# Reshaping a minibinder against a SixA phosphatase

Our target was a SixA phosphatase family protein from Mucilaginibacter: MKILVLIRHAQAENNLEETTDFNRPLTTSGKSDAAKMAGQLKKAGTVPQVMISSLALRALTTANIFSNTLNLQEPQTDKRIYEAEVEALLAVINSVDNQNQVAALVAHNSGISDLLYYLTGKMTTMPTCAFAIISFETEHWNEVSIGTGKLLQYSFP

We began with this 92-residue minibinder: GKIDFSDVDEVLDSEELLELLLLQREEVRSAAGKAKSREDKISLNRIQFDYYKLYRKLKDGEEDMETIKEEMKKLFKRYERLQKKIKERDRR

The predicted pose of the binder on its target:
Amino acid sequence: MKILVLIRHAQAENNLEETTDFNRPLTTSGKSDAAKMAGQLKKAGTVPQVMISSLALRALTTANIFSNTLNLQEPQTDKRIYEAEVEALLAVINSVDNQNQVAALVAHNSGISDLLYYLTGKMTTMPTCAFAIISFETEHWNEVSIGTGKLLQYSFP
Amino acid sequence: GKIDFSDVDEVLDSEELLELLLLQREEVRSAAGKAKSREDKISLNRIQFDYYKLYRKLKDGEEDMETIKEEMKKLFKRYERLQKKIKERDRR
């Protein structure tokens, strides 16, 4: 059995002044939400063995807060995640090392919401810093595909 | 409710179009649940996902109604063709 935790990055500042979208930082509320939601994930008993994030500042900062709260190694990054649609996100998931039974992915809307539907068929939104815990009756990450996921838990700030 | 393609073109209300998308998505989801082969289940689930994506794009304002209507008609034709193929194979 494989378990995937989908995490949408926490609330980020608007694209004001000299910042690019890629470099928008988290708001103070966003950092607080990330710490809170990381605590909730810890209470759920679903502790990722690998945390994979987009390189965008808001996603990576969210991933770092989760990793620190959960006492994980530094997040891995994958450039395919930034503004990715389902196909690219799925490719990242299919590439996860099979040693990992539990993996987390920190990504962006609308791709992460589309992926939740793609994997589980559940019609739900992914507000900032929401997480979804999904199980798969598979031995290998490369078998994760359309409709193969069961939504175990969905939480948001 | 049954979807009539002439009726889709006449829809002026985005909420009504959203309802039609959900109805068709559910029809395809039910068909995927009944499919006998893994390949057919995957193909039907792809069509189901494409209906969801049209729904989400319309709901989020990422696409206009005219484009959504055009895509709905294409997707329904894909669904009909697939269902005919499945029905023919399942007769054996």

The site lay on a helical stretch of the target carrying S110, S113, D114, Y117, Y118 and T120, together with helical V86 and the loop residues G121, M123, I146 and G147. The binder faced it mainly with its third helix, with some help from its second. Every structure and outcome here came from computation, and none from experiment.

Each design was built on the best one so far, which I will call the current lead.

## 1. L18->E + R25->A + R46->E

Set against the starting design, L18->E + R25->A + R46->E was predicted to bind less well. The binder's R25 had hydrogen-bonded to target Y117 and rested against M123, whereas alanine only grazed Y117. Binder position 18 made no lasting contact either way, and position 46 stayed at the fringe, near target I146. The binder's R29 gained a backbone hydrogen bond to target G121, but that was evidently not enough. With three changes at once, we could not assign the blame.

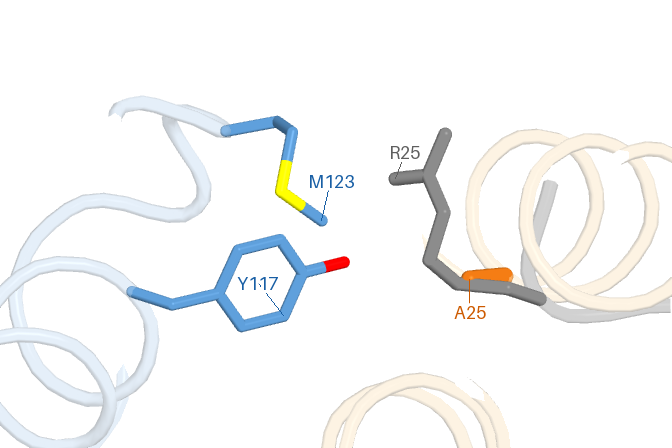
R25->A beside target Y117 and M123, with the old side chain in gray, the new one in orange and target residues in blue. In every panel, a dashed line is a polar contact in that particular model; a bond that most other predictions lack is treated as absent in the text.

## 2. R25->A

The predicted effect of R25->A alone was weaker binding. Again the binder gave up its hydrogen bond from this position to target Y117 and its contact with M123. Its K53 also lost a salt bridge to target E85, and its R29 sat near the like charge of target K122. In this setting, shortening the arginine apparently cost contacts that nothing replaced.

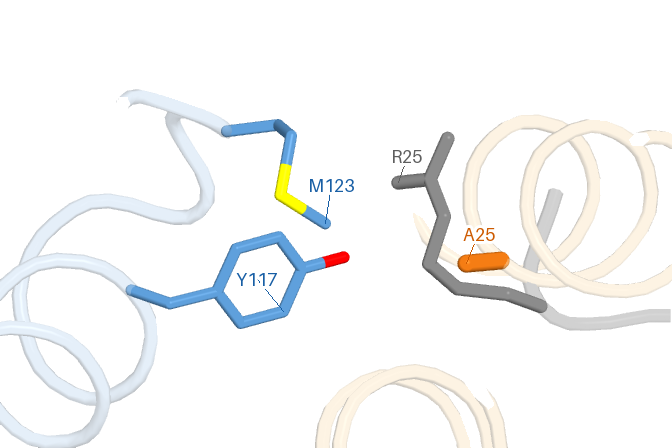
R25->A with target Y117 and M123.

## 3. R56->Q

For R56->Q, the predicted affinity declined sharply. The binder's R56 had lain against target S110 and D114, hydrogen-bonding to the serine and forming a salt bridge with the aspartate. Glutamine, shorter and neutral, merely brushed target M123. The binder's K53 switched its salt bridge from target E85 to D114, but a nearby positive charge seemed a poor substitute for the arginine.

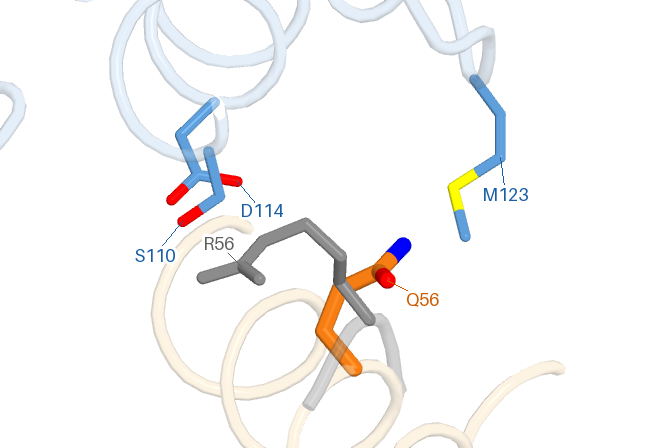
R56->Q with target S110, D114 and M123.

## 4. R46->H

When R46->H was introduced, modelled binding improved, and this became the current lead. On the binder's third helix, arginine had only skimmed target Y118 and I146, while the histidine ring settled against I146. That contact may have helped, though so might simply removing a long, charged side chain from beside a hydrophobic patch.

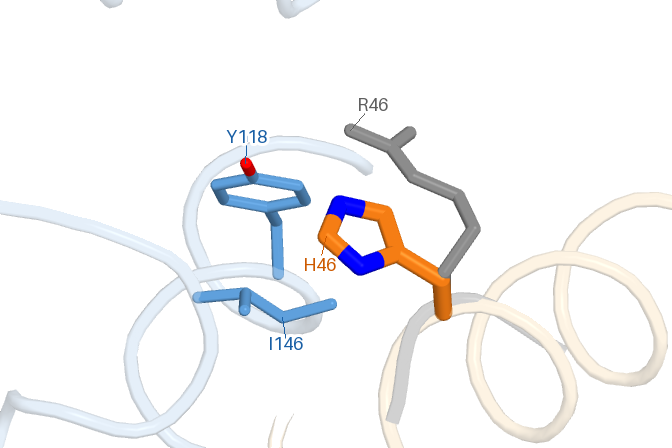
R46->H with target Y118 and I146.

## 5. Q48->L

The Q48->L variant was predicted to bind far less strongly than the current lead. The binder's glutamine had both leaned on target Y117 and hydrogen-bonded to it. Leucine cannot make that bond, and it hardly reached the ring. The binder also lost the bond from R25 to Y117 and the bridge from K53 to target E85, although its Y52 gained a backbone hydrogen bond to target S113. Perhaps the branched side chain fitted poorly and unsettled its neighbors. We kept glutamine.

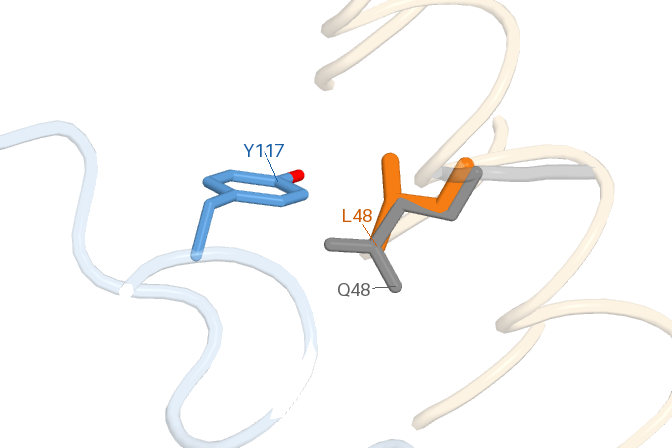
Q48->L with target Y117.

## 6. R56->K

Compared with the current lead, R56->K was far inferior in predicted binding. Lysine preserved the salt bridge to target D114, but lost the hydrogen bond to S110 and the close fit against both residues. The bridge from binder K53 to target E85 went too. So charge alone seemed insufficient: arginine's broad, flat guanidinium group can engage neighboring partners together in a way that lysine's small tip cannot.

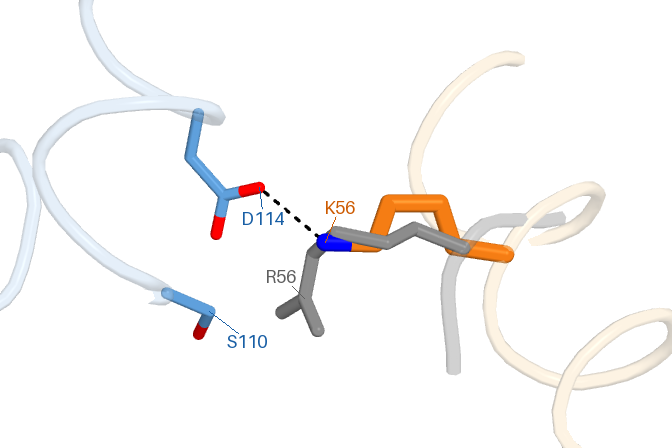
R56->K with target S110 and D114.

## 7. F49->I

The predicted effect of F49->I was much weaker binding. The binder's F49 had nestled among target V86, D114, Y117 and Y118, in the middle of the site. With isoleucine, the complex could not be modelled reliably, so there were no new contacts to read. Isoleucine is hydrophobic too, but it is shorter and branches near the backbone, and it probably could not fill the space occupied by the ring.

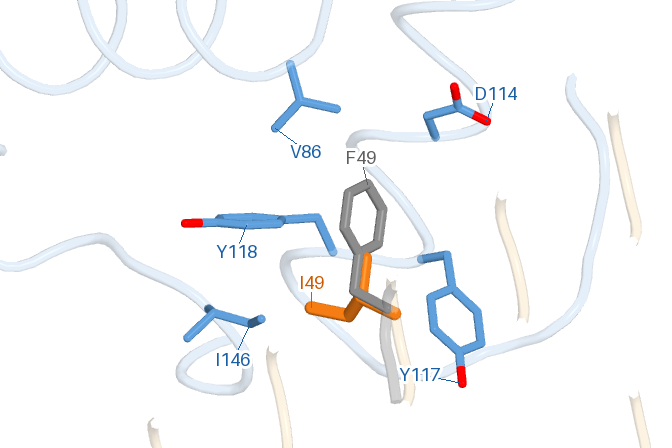
F49->I laid onto the earlier design's pose, with target V86, D114, Y117, Y118 and I146.

## 8. R25->A + N45->L + Q48->A

For R25->A + N45->L + Q48->A, the computed affinity improved, and all three changes joined H46 in the current lead. Both alanines gave up hydrogen bonds to target Y117 and retained only a glancing touch. At binder position 45, leucine replaced a polar side chain against target I146, a natural hydrophobic pairing. Elsewhere, binder L22 met target M123, R29 met G121, and Y52 gained a hydrogen bond to the S113 backbone, while K53 lost its bridge to E85.

Notice that R25->A had been unfavorable alone, and that the polar contacts to Y117 now proved dispensable. Possibly the small side chains together let the helices settle differently, as leucine at 48 had not, or L45 outweighed their cost. No single change could take the credit.

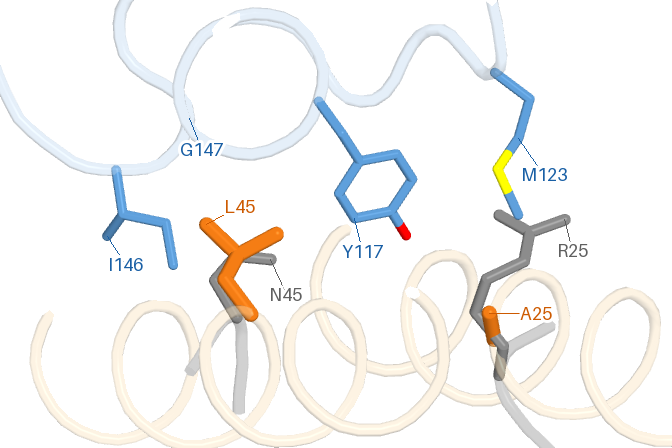
N45->L and R25->A with target Y117, M123, I146 and G147.

## 9. I42->E + L45->V + F49->L

When I42->E + L45->V + F49->L went into the current lead, predicted binding fell steeply. Binder position 42 remained marginal, and V45 still met target I146. But L49 held on to target D114 alone, losing V86, Y117 and Y118. The binder's H46 slipped off I146, Y52 lost its hydrogen bond to D114, and R56 fitted less closely there. New bonds from binder R29 to the backbone of target Y117 and Y118 did not compensate. Given design 7, I would suspect the missing ring, though it was not isolated here.

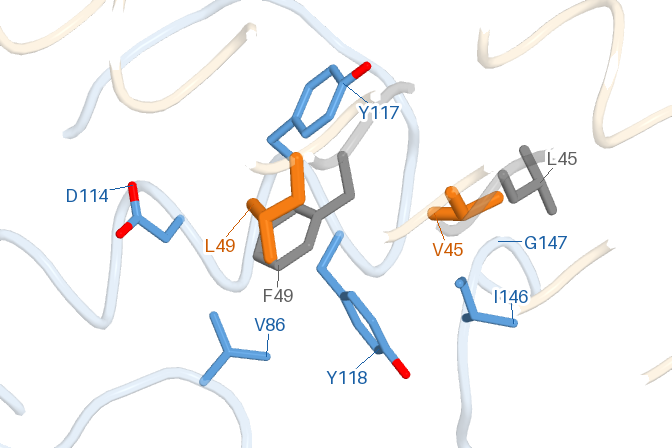
F49->L and L45->V with target V86, D114, Y117, Y118, I146 and G147.

## 10. F49->I

Assessed on the newer lead, F49->I was again predicted to bind far less strongly. Once more no trustworthy arrangement of the complex emerged. The revised surroundings apparently could not make up for the phenylalanine's fit among target V86, D114, Y117 and Y118.

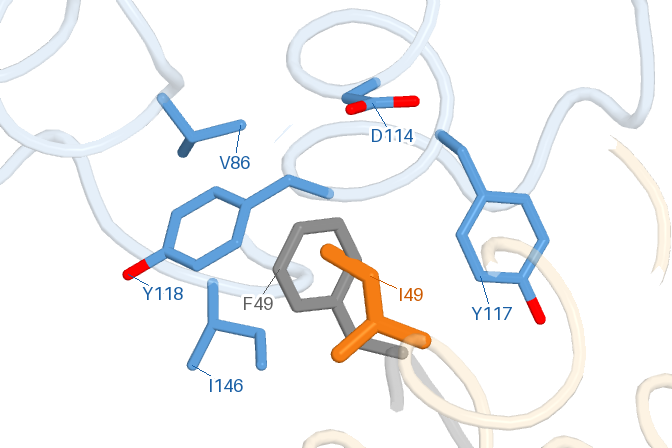
F49->I with target V86, D114, Y117, Y118 and I146.

## 11. H46->E

Set beside the current lead, H46->E was about equal in predicted binding, so histidine stayed. Glutamate made only slight contact with target I146, where histidine had sat closely. That tempers our reading of design 4: the ring's contact was not essential, at least with binder L45 also covering I146. What histidine and glutamate shared was being shorter than arginine and lacking its fixed positive charge.

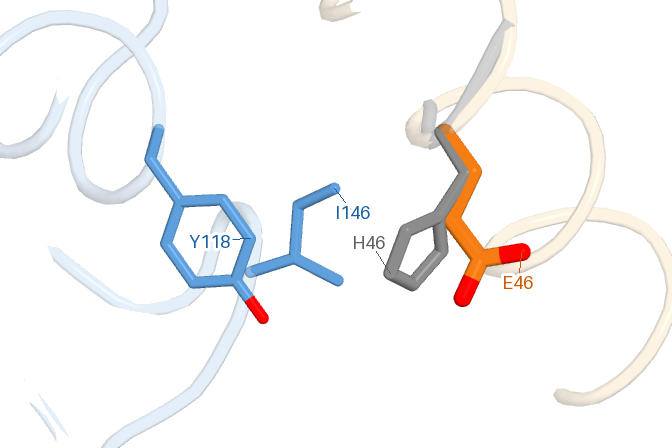
H46->E with target Y118 and I146.

## 12. L22->M

With L22->M, binding was expected to be neither stronger nor weaker, and we kept leucine. From the binder's second helix, either side chain lay against target M123, suggesting that both hydrophobic shapes suited this spot. The binder's Y52 picked up a hydrogen bond to the backbone of target D114, without evident benefit.

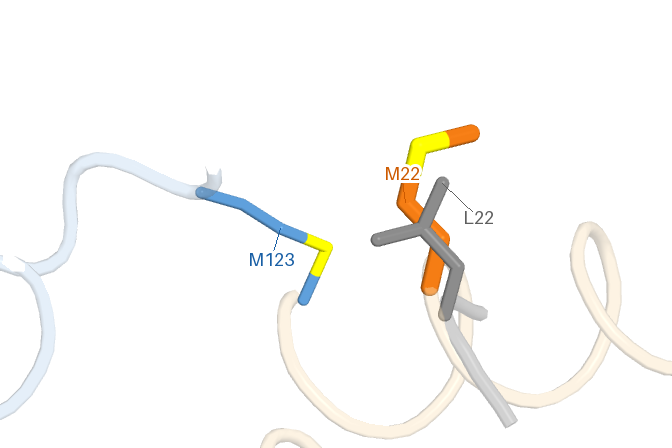
L22->M with target M123.

## 13. R56->N

For R56->N, the predicted affinity dropped heavily. Short, neutral asparagine scarcely reached target D114, and both the salt bridge and the hydrogen bond to S110 vanished. A new contact between binder I42 and target I146 did not rescue it. Together with glutamine and lysine, this pointed to a need for arginine's reach, charge and shape combined.

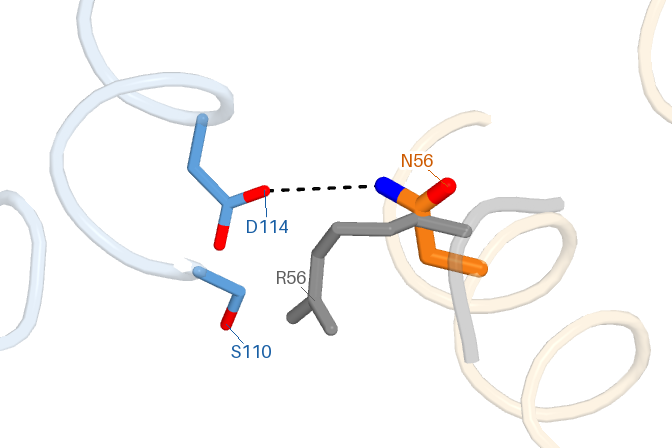
R56->N with target S110 and D114.

## 14. L45->F + Y52->S + K59->E

With L45->F + Y52->S + K59->E in the current lead, modelled binding declined greatly. The binder's F45 touched target G147 as well as I146, and E59 just grazed target T125 where lysine had made no stable contact. The big loss of contact came at binder position 52. Tyrosine had hydrogen-bonded to target D114 and the S113 backbone while lying against D114, Y117 and M123, and serine retained only Y117. That was the likeliest cause, although the other changes may have contributed.

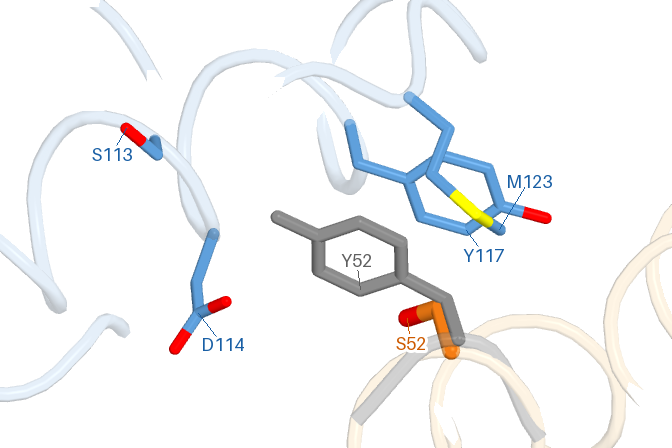
Y52->S with target S113, D114, Y117 and M123.

## 15. R29->Y

The R29->Y variant was predicted to bind about as strongly as the current lead, which kept its arginine. On the binder's second helix, R29 had rested against target Y117 and G121. Tyrosine kept G121, let go of Y117 and hydrogen-bonded to the backbone of target T120. It looked like an even trade at the edge of the site.

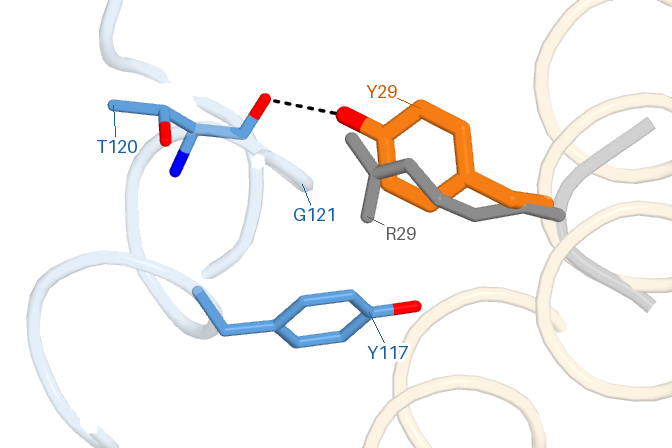
R29->Y with target Y117, T120 and G121.

## 16. F49->I + Y52->W + R56->N

Against the current lead, F49->I + Y52->W + R56->N was far poorer in predicted binding. The binder could not be placed on the target with confidence, so its former contacts from V86 across to S110 and M123 had no counterparts to inspect. F49->I and R56->N had each been very damaging alone, which left us unable to judge tryptophan at position 52.

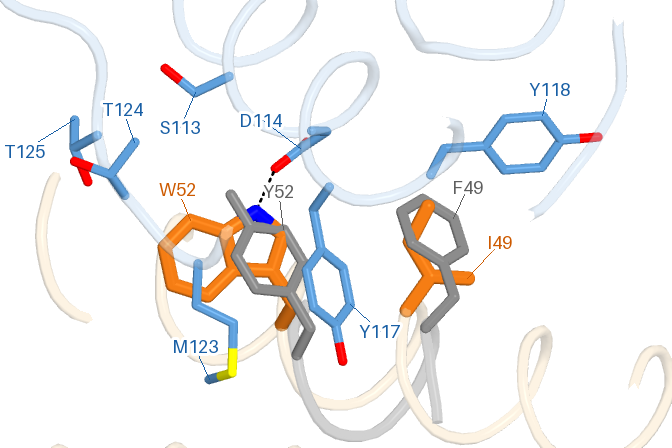
Y52->W and F49->I with target S113, D114, Y117, Y118, M123, T124 and T125.

## What this target wants from a binder

The best design overall was design 8, carrying R25->A + N45->L + R46->H + Q48->A. It had a confidently modelled interface and was predicted to bind better than the start.

Its sequence was: GKIDFSDVDEVLDSEELLELLLLQAEEVRSAAGKAKSREDKISLLHIAFDYYKLYRKLKDGEEDMETIKEEMKKLFKRYERLQKKIKERDRR

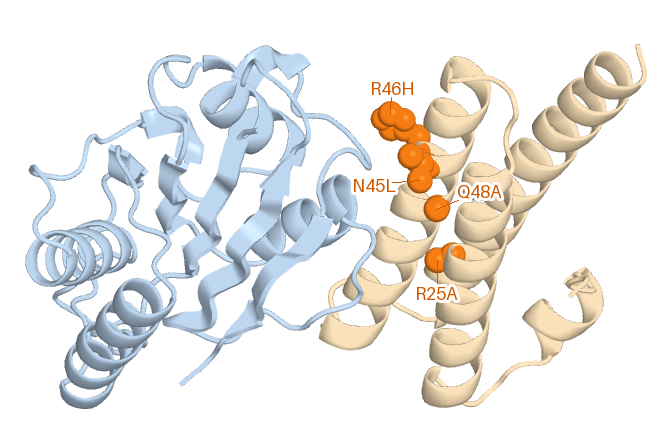
The whole final complex, with the target in pale blue, the binder in pale orange and side chains that differ from the start as orange spheres.

The predictions favored three anchors on the binder's third helix. Position 49 called for phenylalanine's ring among target V86, D114, Y117 and Y118. Position 56 called for arginine, engaging target S110 and D114 together. Position 52 appeared to suit tyrosine, with its ring by target Y117 and M123 and hydrogen bonds to S113 and D114, although it was never changed alone.

Around that core, the predictions favored leucine at binder position 45 against target I146, with alanines at 25 and 48, but only the combination was shown to help. The edges were more forgiving: histidine or glutamate served at binder position 46, leucine or methionine at 22, and arginine or tyrosine at 29.

They argued against aliphatic replacements for the binder's F49, against lysine or a neutral amide at 56, and probably against a small residue at 52. Leucine at 48 and alanine at 25, each on its own, were also disfavored.